# Fitting a minibinder to the phosphocarrier protein HPr

The surface this binder covers is a nonpolar patch bordered by charged and polar side chains, spread over helices and nearby loops. It belongs to the phosphocarrier protein HPr from an unclassified Spirochaetota bacterium. Structures and outcomes alike are computed, not measured, with each effect resting on a model's assessment of the interface.

Target sequence: MSRSGFAIIKSDRGIHARPSSEIAREALKYKSNITITYKGKSANAKDVLQLIILELFKDEKVEIIASGPDENEAFEVIKSILEKDFKFD

Starting binder, 91 residues: SSLKEDLENQYDLMRRVVKKVLEEGDPAADDILKDFASTLANKLEKIFKKFGGAEKEGAKVVKEVEEIFKDVDKENVKEKLEEVGEVLMAV

The two are predicted to dock like this:
Amino acid sequence: MSRSGFAIIKSDRGIHARPSSEIAREALKYKSNITITYKGKSANAKDVLQLIILELFKDEKVEIIASGPDENEAFEVIKSILEKDFKFD
Amino acid sequence: SSLKEDLENQYDLMRRVVKKVLEEGDPAADDILKDFASTLANKLEKIFKKFGGAEKEGAKVVKEVEEIFKDVDKENVKEKLEEVGEVLMAV
């Protein structure tokens, strides 16, 4: 079983190094595996290096899949961060 | 793939992402680089586990990598990356 859904990237600079670090730090608080996928490319949300290489830009629709005992909380938090508007990059 | 290939791929990935962080110039670069170091250590540990007989030696390598990156910042990261590269090449 898993929780899946989508996020739309809001930040003008996309999910660059600082947002990627924030995602990974928060994802590490959860037991669930969390995967972010865009156009067939995937990143483990706990792995800041994979997130940066994914190169997510504004307005891109990405899939989040969280699987584990805290999957619903993990999903909602990661979606929130992905959709955050990082104005002062 | 082999142990050496997996180590080289992770080292190359680390070099690429460090370059991106330094080019971005974010005021939080030092904290971001510390996150990279922790992530690399975890990935190296998993690589050594994948090649079962290397697990004990891998723990020593991971500890050395962690020590090299202990006080990483944007000014010293390139030098520390070279040190990590030498450690991984010696494996």
């Amino acid at each position: 079983m898993s929780r899946s859904g989508f996020a739309i990237i809001k930040s003008d600079r996309g999910i660059h190094a600082r947002p990627s670090s924030e995602i990974a730090r928060e994802a590490l608080k959860y037991k669930s595996n969390i995967t972010i996928t865009y156009k067939g490319k995937s990143a483990n949300a706990k792995d800041v290096l994979q997130l940066i290489i994914l190169e997510l830009f504004k307005d891109e629709k990405v899939e989040i899949i969280a699987s584990g005992p805290d999957e619903n909380e993990a999903f909602e938090v990661i979606k929130s961060i992905l959709e955050k508007d990082f104005k002062f990059d | 793939s082999s142990l050496k290939e997996d180590l080289e791929n992770q080292y190359d990935l680390m070099r690429r992402v460090v370059k991106k962080v330094l080019e971005e110039g974010d005021p939080a670069a030092d904290d971001i680089l510390k996150d990279f170091a922790s992530t690399l250590a975890n990935k190296l540990e998993k690589i050594f586990k994948k090649f079962g007989g290397a697990e004990k030696e891998g723990a020593k390598v991971v500890k050395e990598v962690e020590e090299i990156f202990k006080d990483v910042d944007k000014e010293n990261v390139k030098e520390k990356l070279e040190e990590v590269g030498e450690v991984l090449m010696a494996v």

The target's Val48, Leu49, Ile52 and Ile53 form the patch, with His16, Ala17, Arg18, Ser21, Arg25, Asp47 and Glu55 around it. The binder meets them with helices 1 and 2 and the connecting loop. Each trial alters the current lead, initially the starting design, and is compared with it.

## 1. Glu86Lys

What does Glu86Lys, a charge reversal in helix 4, do? It is expected to help, and this design becomes the current lead. Neither side chain keeps steady contact with the target, so the contacts do not explain the gain.

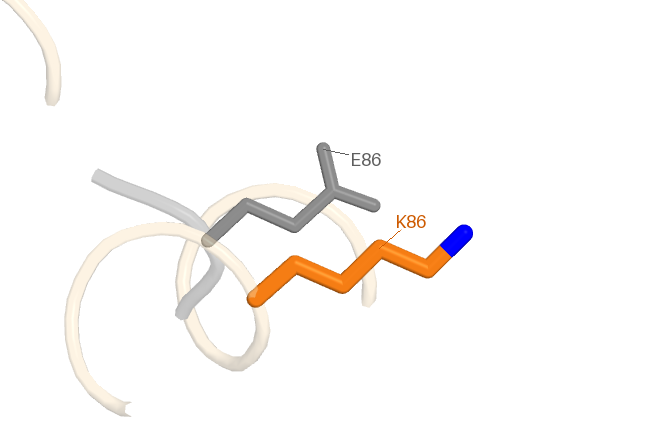
Glu86Lys, with the old side chain gray and the new one orange; target residues, blue in these close-ups, are too distant to appear here. In every panel, a dashed line is a polar contact in that particular model; only those that persist from model to model count as bonds in the text.

## 2. Asp35Ala

How does Asp35Ala fare in helix 2? Predicted binding is much weaker. The binder's Asp35 forms a hydrogen bond with the target's Ser21 and a salt bridge with its Arg25. Alanine's methyl group can make neither, which probably explains why the model cannot place the variant reliably.

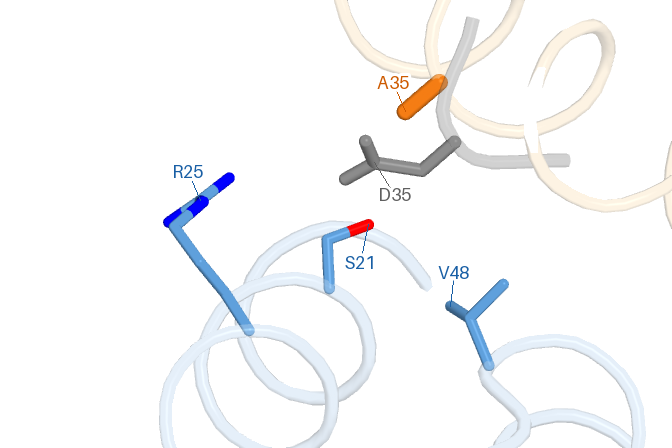
Asp35Ala with the target's Ser21, Arg25 and Val48.

## 3. Phe36Arg

What happens with Phe36Arg, one residue along? The calculation strongly disfavors it. The binder's Phe36 rests against the target's Val48, Leu49 and Ile52, while the variant has no dependable bound arrangement. Burying a charge among nonpolar side chains is costly, a likely reason for the loss.

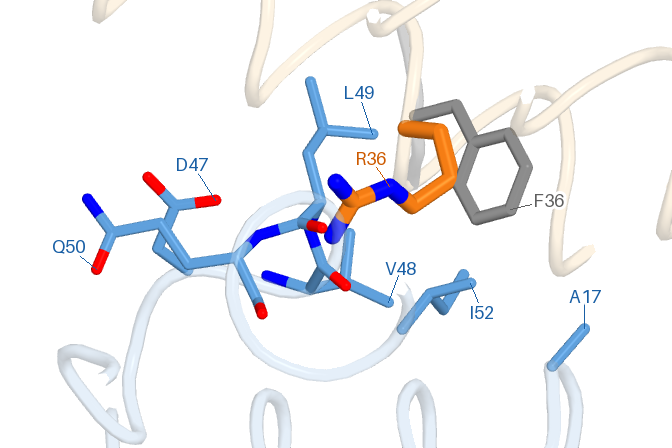
Phe36Arg laid onto the earlier design's pose, with the target's Val48, Leu49 and Ile52.

## 4. Met14Gln + Leu40Met

What comes of Met14Gln + Leu40Met, in helices 1 and 2? The pair underperforms badly in silico, leaving the binder's placement uncertain. Its Met14 lies against the target's Leu49, which its Leu40 only grazes. A polar amide may suit that leucine poorly, but either change could be responsible.

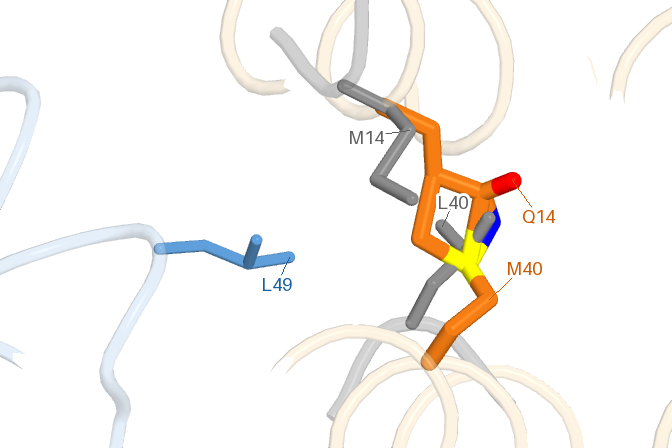
Met14Gln + Leu40Met with the target's Leu49.

## 5. Ala28Met + Lys43Asn

How does Ala28Met + Lys43Asn compare? It is predicted to bind more tightly, and both changes carry forward. In the binder's loop, Met28 lies along the target's Arg18, which alanine scarcely reaches. In helix 2, Asn43 trades lysine's salt bridge with the target's Asp47 for a hydrogen bond and gives up contact with its Leu49. Covering arginine's hydrocarbon stem may be useful, though neither change is tested alone.

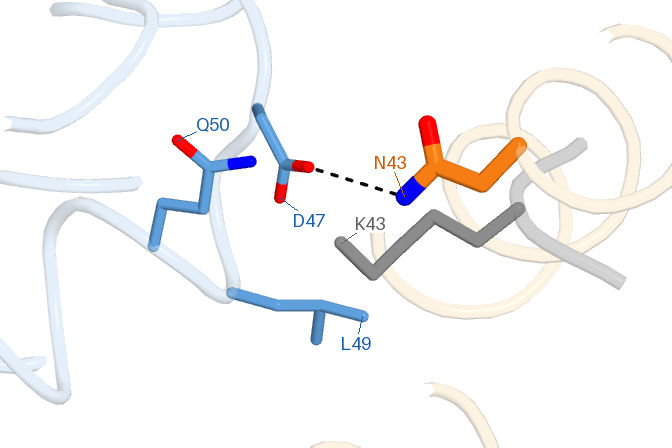
Lys43Asn with the target's Asp47, Leu49 and Gln50.

## 6. Leu13Pro + Glu24Asp

What follows from Leu13Pro + Glu24Asp, both in helix 1? The changes are expected to hurt greatly, and no trustworthy complex emerges. The binder's Leu13 covers the target's Leu49 and Ile53, while its Glu24 touches the target's His16 and hydrogen-bonds to the backbone of target Ala17. Proline tends to disrupt helices, and the shorter aspartate may not reach that backbone.

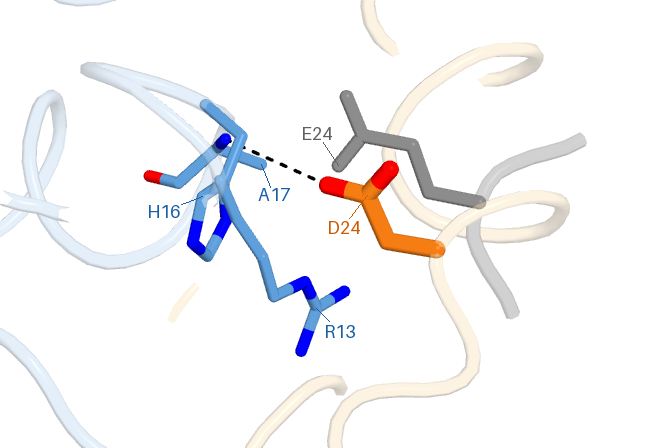
Glu24Asp with the target's Arg13, His16 and Ala17.

## 7. Phe36Tyr + Lys46Leu

Where does Phe36Tyr + Lys46Leu take helix 2? Predicted binding is far weaker. The binder's Tyr36 keeps the target's Val48 and Leu49 but loses Ile52, and its Leu46 drops lysine's faint contact with target Asn44. The binder's Met14 and Lys20 also leave the target's Leu49 and Ile53, respectively. Tyrosine's hydroxyl may fit this nonpolar spot poorly, although the second change clouds that reading.

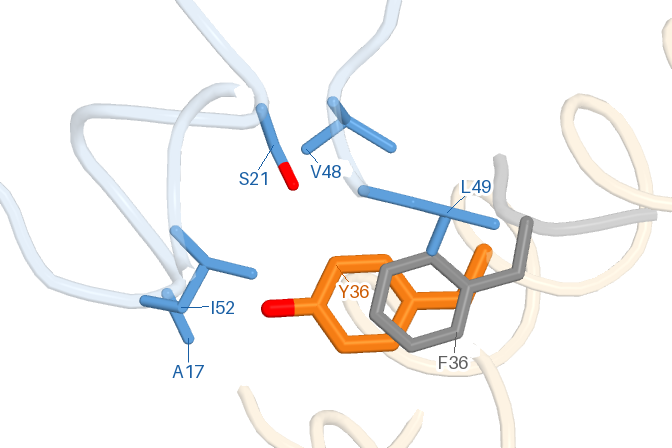
Phe36Tyr with the target's Val48, Leu49 and Ile52.

## 8. Asp35Ser + Phe36Tyr

What about the neighboring changes Asp35Ser + Phe36Tyr? They are heavily disfavored by the calculation, which finds no convincing placement. Serine can hydrogen-bond, but it cannot replace aspartate's salt bridge with the target's Arg25. Since losing Asp35 is damaging alone in trial 2, this says little about tyrosine beside the target's Val48, Leu49 and Ile52.

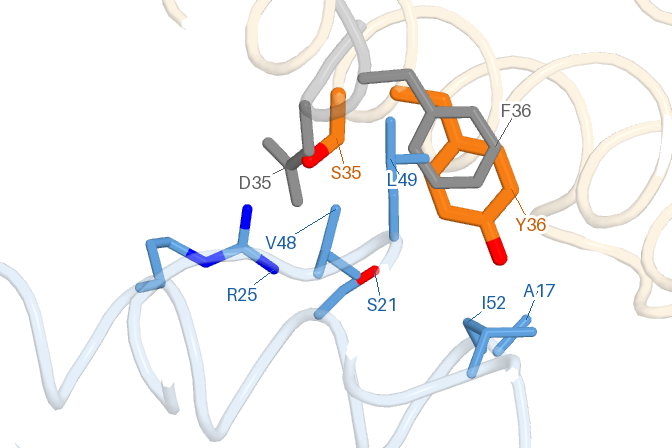
Asp35Ser + Phe36Tyr with the target's Ser21, Arg25, Val48, Leu49 and Ile52.

## 9. Asp26Ser + Lys46Glu

How does Asp26Ser + Lys46Glu turn out? It is predicted to bind much more weakly. The binder's loop residue Asp26 forms a salt bridge with the target's Arg18, whereas Ser26 holds no lasting contact. Neither does the binder's Glu46, and its Lys20 slips off target Ile53. The missing charge pair is a plausible cause, but is not isolated.

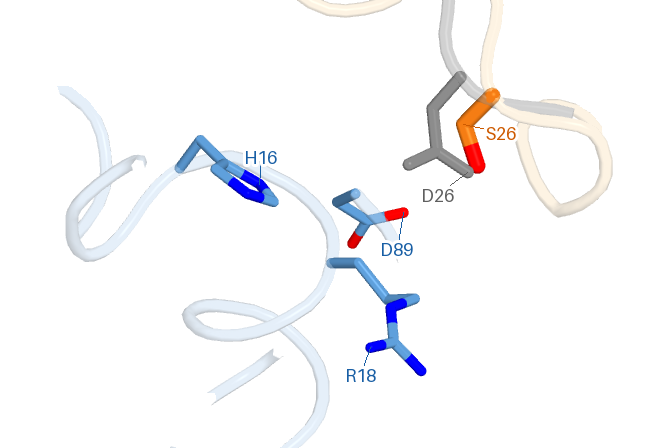
Asp26Ser with the target's His16, Arg18 and Asp89.

## 10. Val21Ile + Phe36Tyr

What does Val21Ile + Phe36Tyr bring to helices 1 and 2? It underperforms in silico by a wide margin. The binder's Ile21 meets the target's Ala17 more fully than valine does, and its Tyr36 touches that alanine and hydrogen-bonds to its backbone. However, Tyr36 and binder Val17 lose target Ile52, while the binder's Met14 and Arg16 lose target Leu49 and Ile53, respectively. The new contacts apparently cannot offset poorer coverage of the patch.

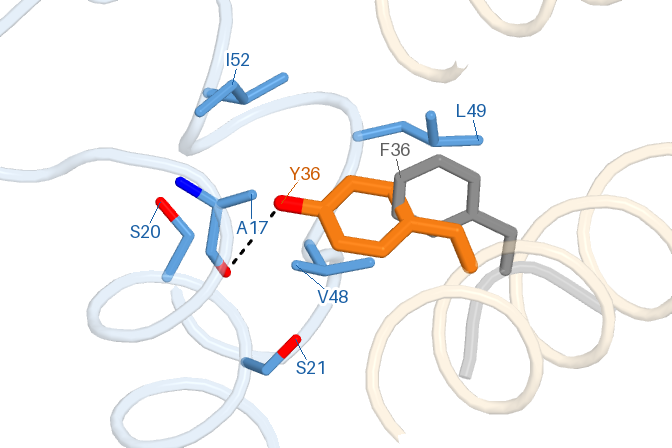
Phe36Tyr with the target's Ala17, Val48, Leu49 and Ile52.

## 11. Met14Tyr + Glu24Asn

How does helix 1 respond to Met14Tyr + Glu24Asn? The pair is expected to hurt severely, and the bound arrangement becomes unreliable. A rigid ring replaces flexible methionine beside the target's Leu49, while a shorter, neutral side chain replaces the glutamate that reaches the backbone of target Ala17. Either could spoil the fit.

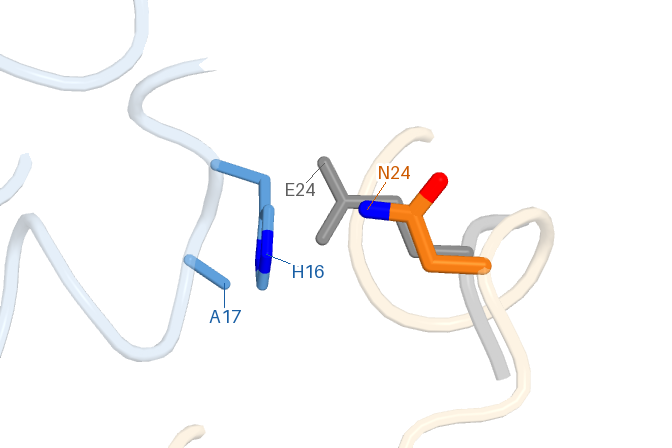
Glu24Asn with the target's His16 and Ala17.

## 12. Val17Ile + Asp26Lys

What is the effect of Val17Ile + Asp26Lys? Predicted binding is far weaker, with no credible complex. The binder's Val17, in helix 1, sits against the target's Leu49 and Ile52, where isoleucine adds bulk. Lysine puts a positive charge where aspartate pairs with target Arg18. Crowding, repulsion or both may be at work.

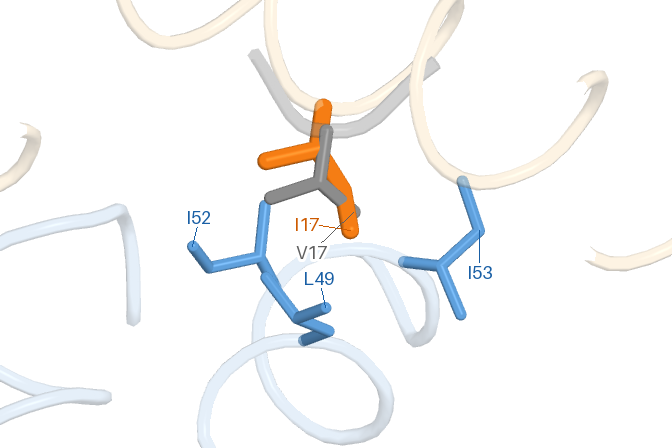
Val17Ile with the target's Leu49, Ile52 and Ile53.

## 13. Val17Ala

And Val17Ala, a smaller side chain at the same position? It outperforms the current lead in silico and replaces it. The binder's Ala17 still touches the target's Leu49 but no longer its Ile52, so added contact is not the explanation. Alanine favors helices more than valine does, and it may also relieve crowding.

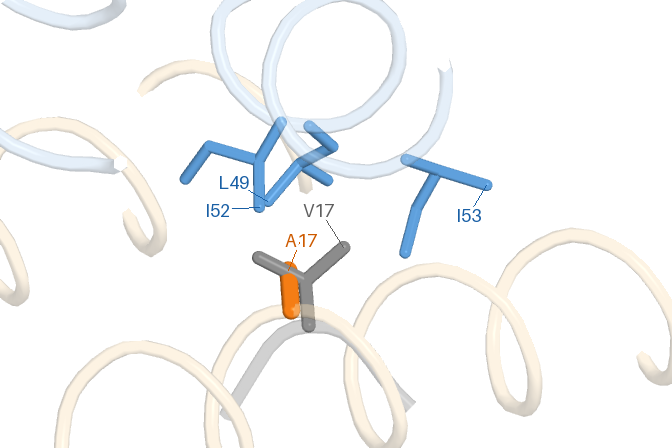
Val17Ala with the target's Leu49, Ile52 and Ile53.

## 14. Glu24Ala + Phe36Tyr

What results from Glu24Ala + Phe36Tyr? The variant is predicted to bind far more weakly. The binder's Ala24 gives up the target's His16 and the backbone hydrogen bond to target Ala17, and Tyr36 again misses target Ile52. The binder's own Ala17 leaves target Leu49, and its Asp26 and Ile32 no longer nestle against target Arg18. Such scattered losses suggest a shifted fit.

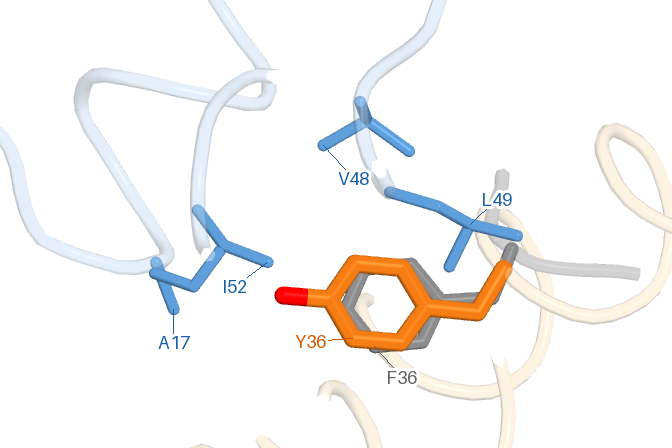
Phe36Tyr with the target's Ala17, Val48, Leu49 and Ile52.

## 15. Phe36Met + Ala37Val

How does Phe36Met + Ala37Val work out in helix 2? The calculation favors it, making it the current lead. The binder's Met36 keeps the target's Val48, Leu49 and Ile52, while Val37, like the alanine it replaces, has no steady target contact. The binder's Ala17 now reaches target Ile52, though its Glu24 leaves target His16. Flexible methionine may mold to the patch better, but valine could contribute indirectly.

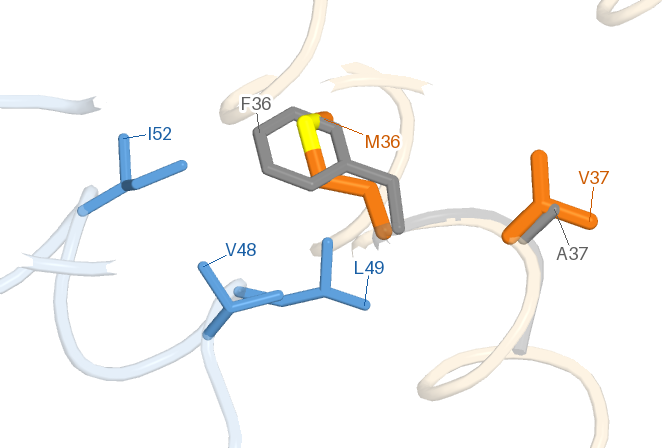
Phe36Met + Ala37Val with the target's Val48, Leu49 and Ile52.

## 16. Met36Ala + Leu40Phe

What if Met36Ala + Leu40Phe moves bulk one turn along helix 2? Predicted binding is about the same, and the current lead stays. The binder's Ala36 only brushes the target's Val48 and Leu49, and its Thr39 loses that valine. Meanwhile, Phe40 settles against target Leu49, which Leu40 hardly reaches. The ring may compensate for the missing methionine.

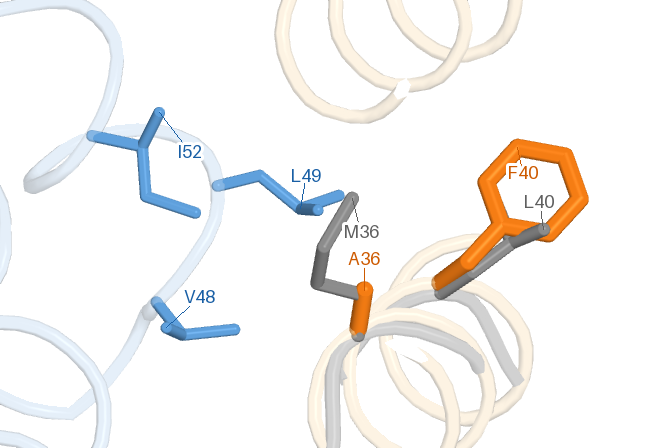
Met36Ala + Leu40Phe with the target's Val48, Leu49 and Ile52.

## What this target wants from a binder

The best design comes from trial 15 and carries Val17Ala + Ala28Met + Phe36Met + Ala37Val + Lys43Asn + Glu86Lys. Its predicted binding is much stronger than the starting design's, and its interface is modelled with confidence.

Final binder: SSLKEDLENQYDLMRRAVKKVLEEGDPMADDILKDMVSTLANNLEKIFKKFGGAEKEGAKVVKEVEEIFKDVDKENVKEKLEEVGKVLMAV

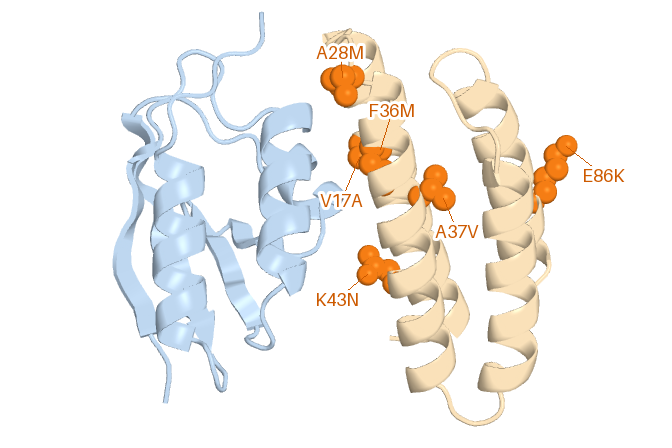
The final complex, with the target pale blue, the binder pale orange and side chains that differ from the start as orange spheres.

The predictions favor nonpolar cover for the target's Val48, Leu49, Ile52 and Ile53, supplied by the binder's Leu13, Met14, Ala17 and Met36, with Thr39 alongside. Binder position 17 does better small, and position 36 suits a flexible hydrophobic side chain, although alanine there is tolerated together with Phe40.

Around the patch, the favored designs keep the binder's Asp35 against the target's Ser21 and Arg25, Asp26 against target Arg18, and Glu24 within reach of the backbone of target Ala17. Only for Asp35 does a single change support this directly. The binder's Met28 and Ile32 flank target Arg18, its Lys20 pairs with target Glu55, and its Asn43 hydrogen-bonds to target Asp47.

The predictions argue against arginine at binder position 36 and against removing the charge at 35. Less certainly, because these changes always come in pairs, they discourage tyrosine at 36, proline at 13, glutamine or tyrosine at 14, a shorter side chain at 24, and a neutral or positive one at 26.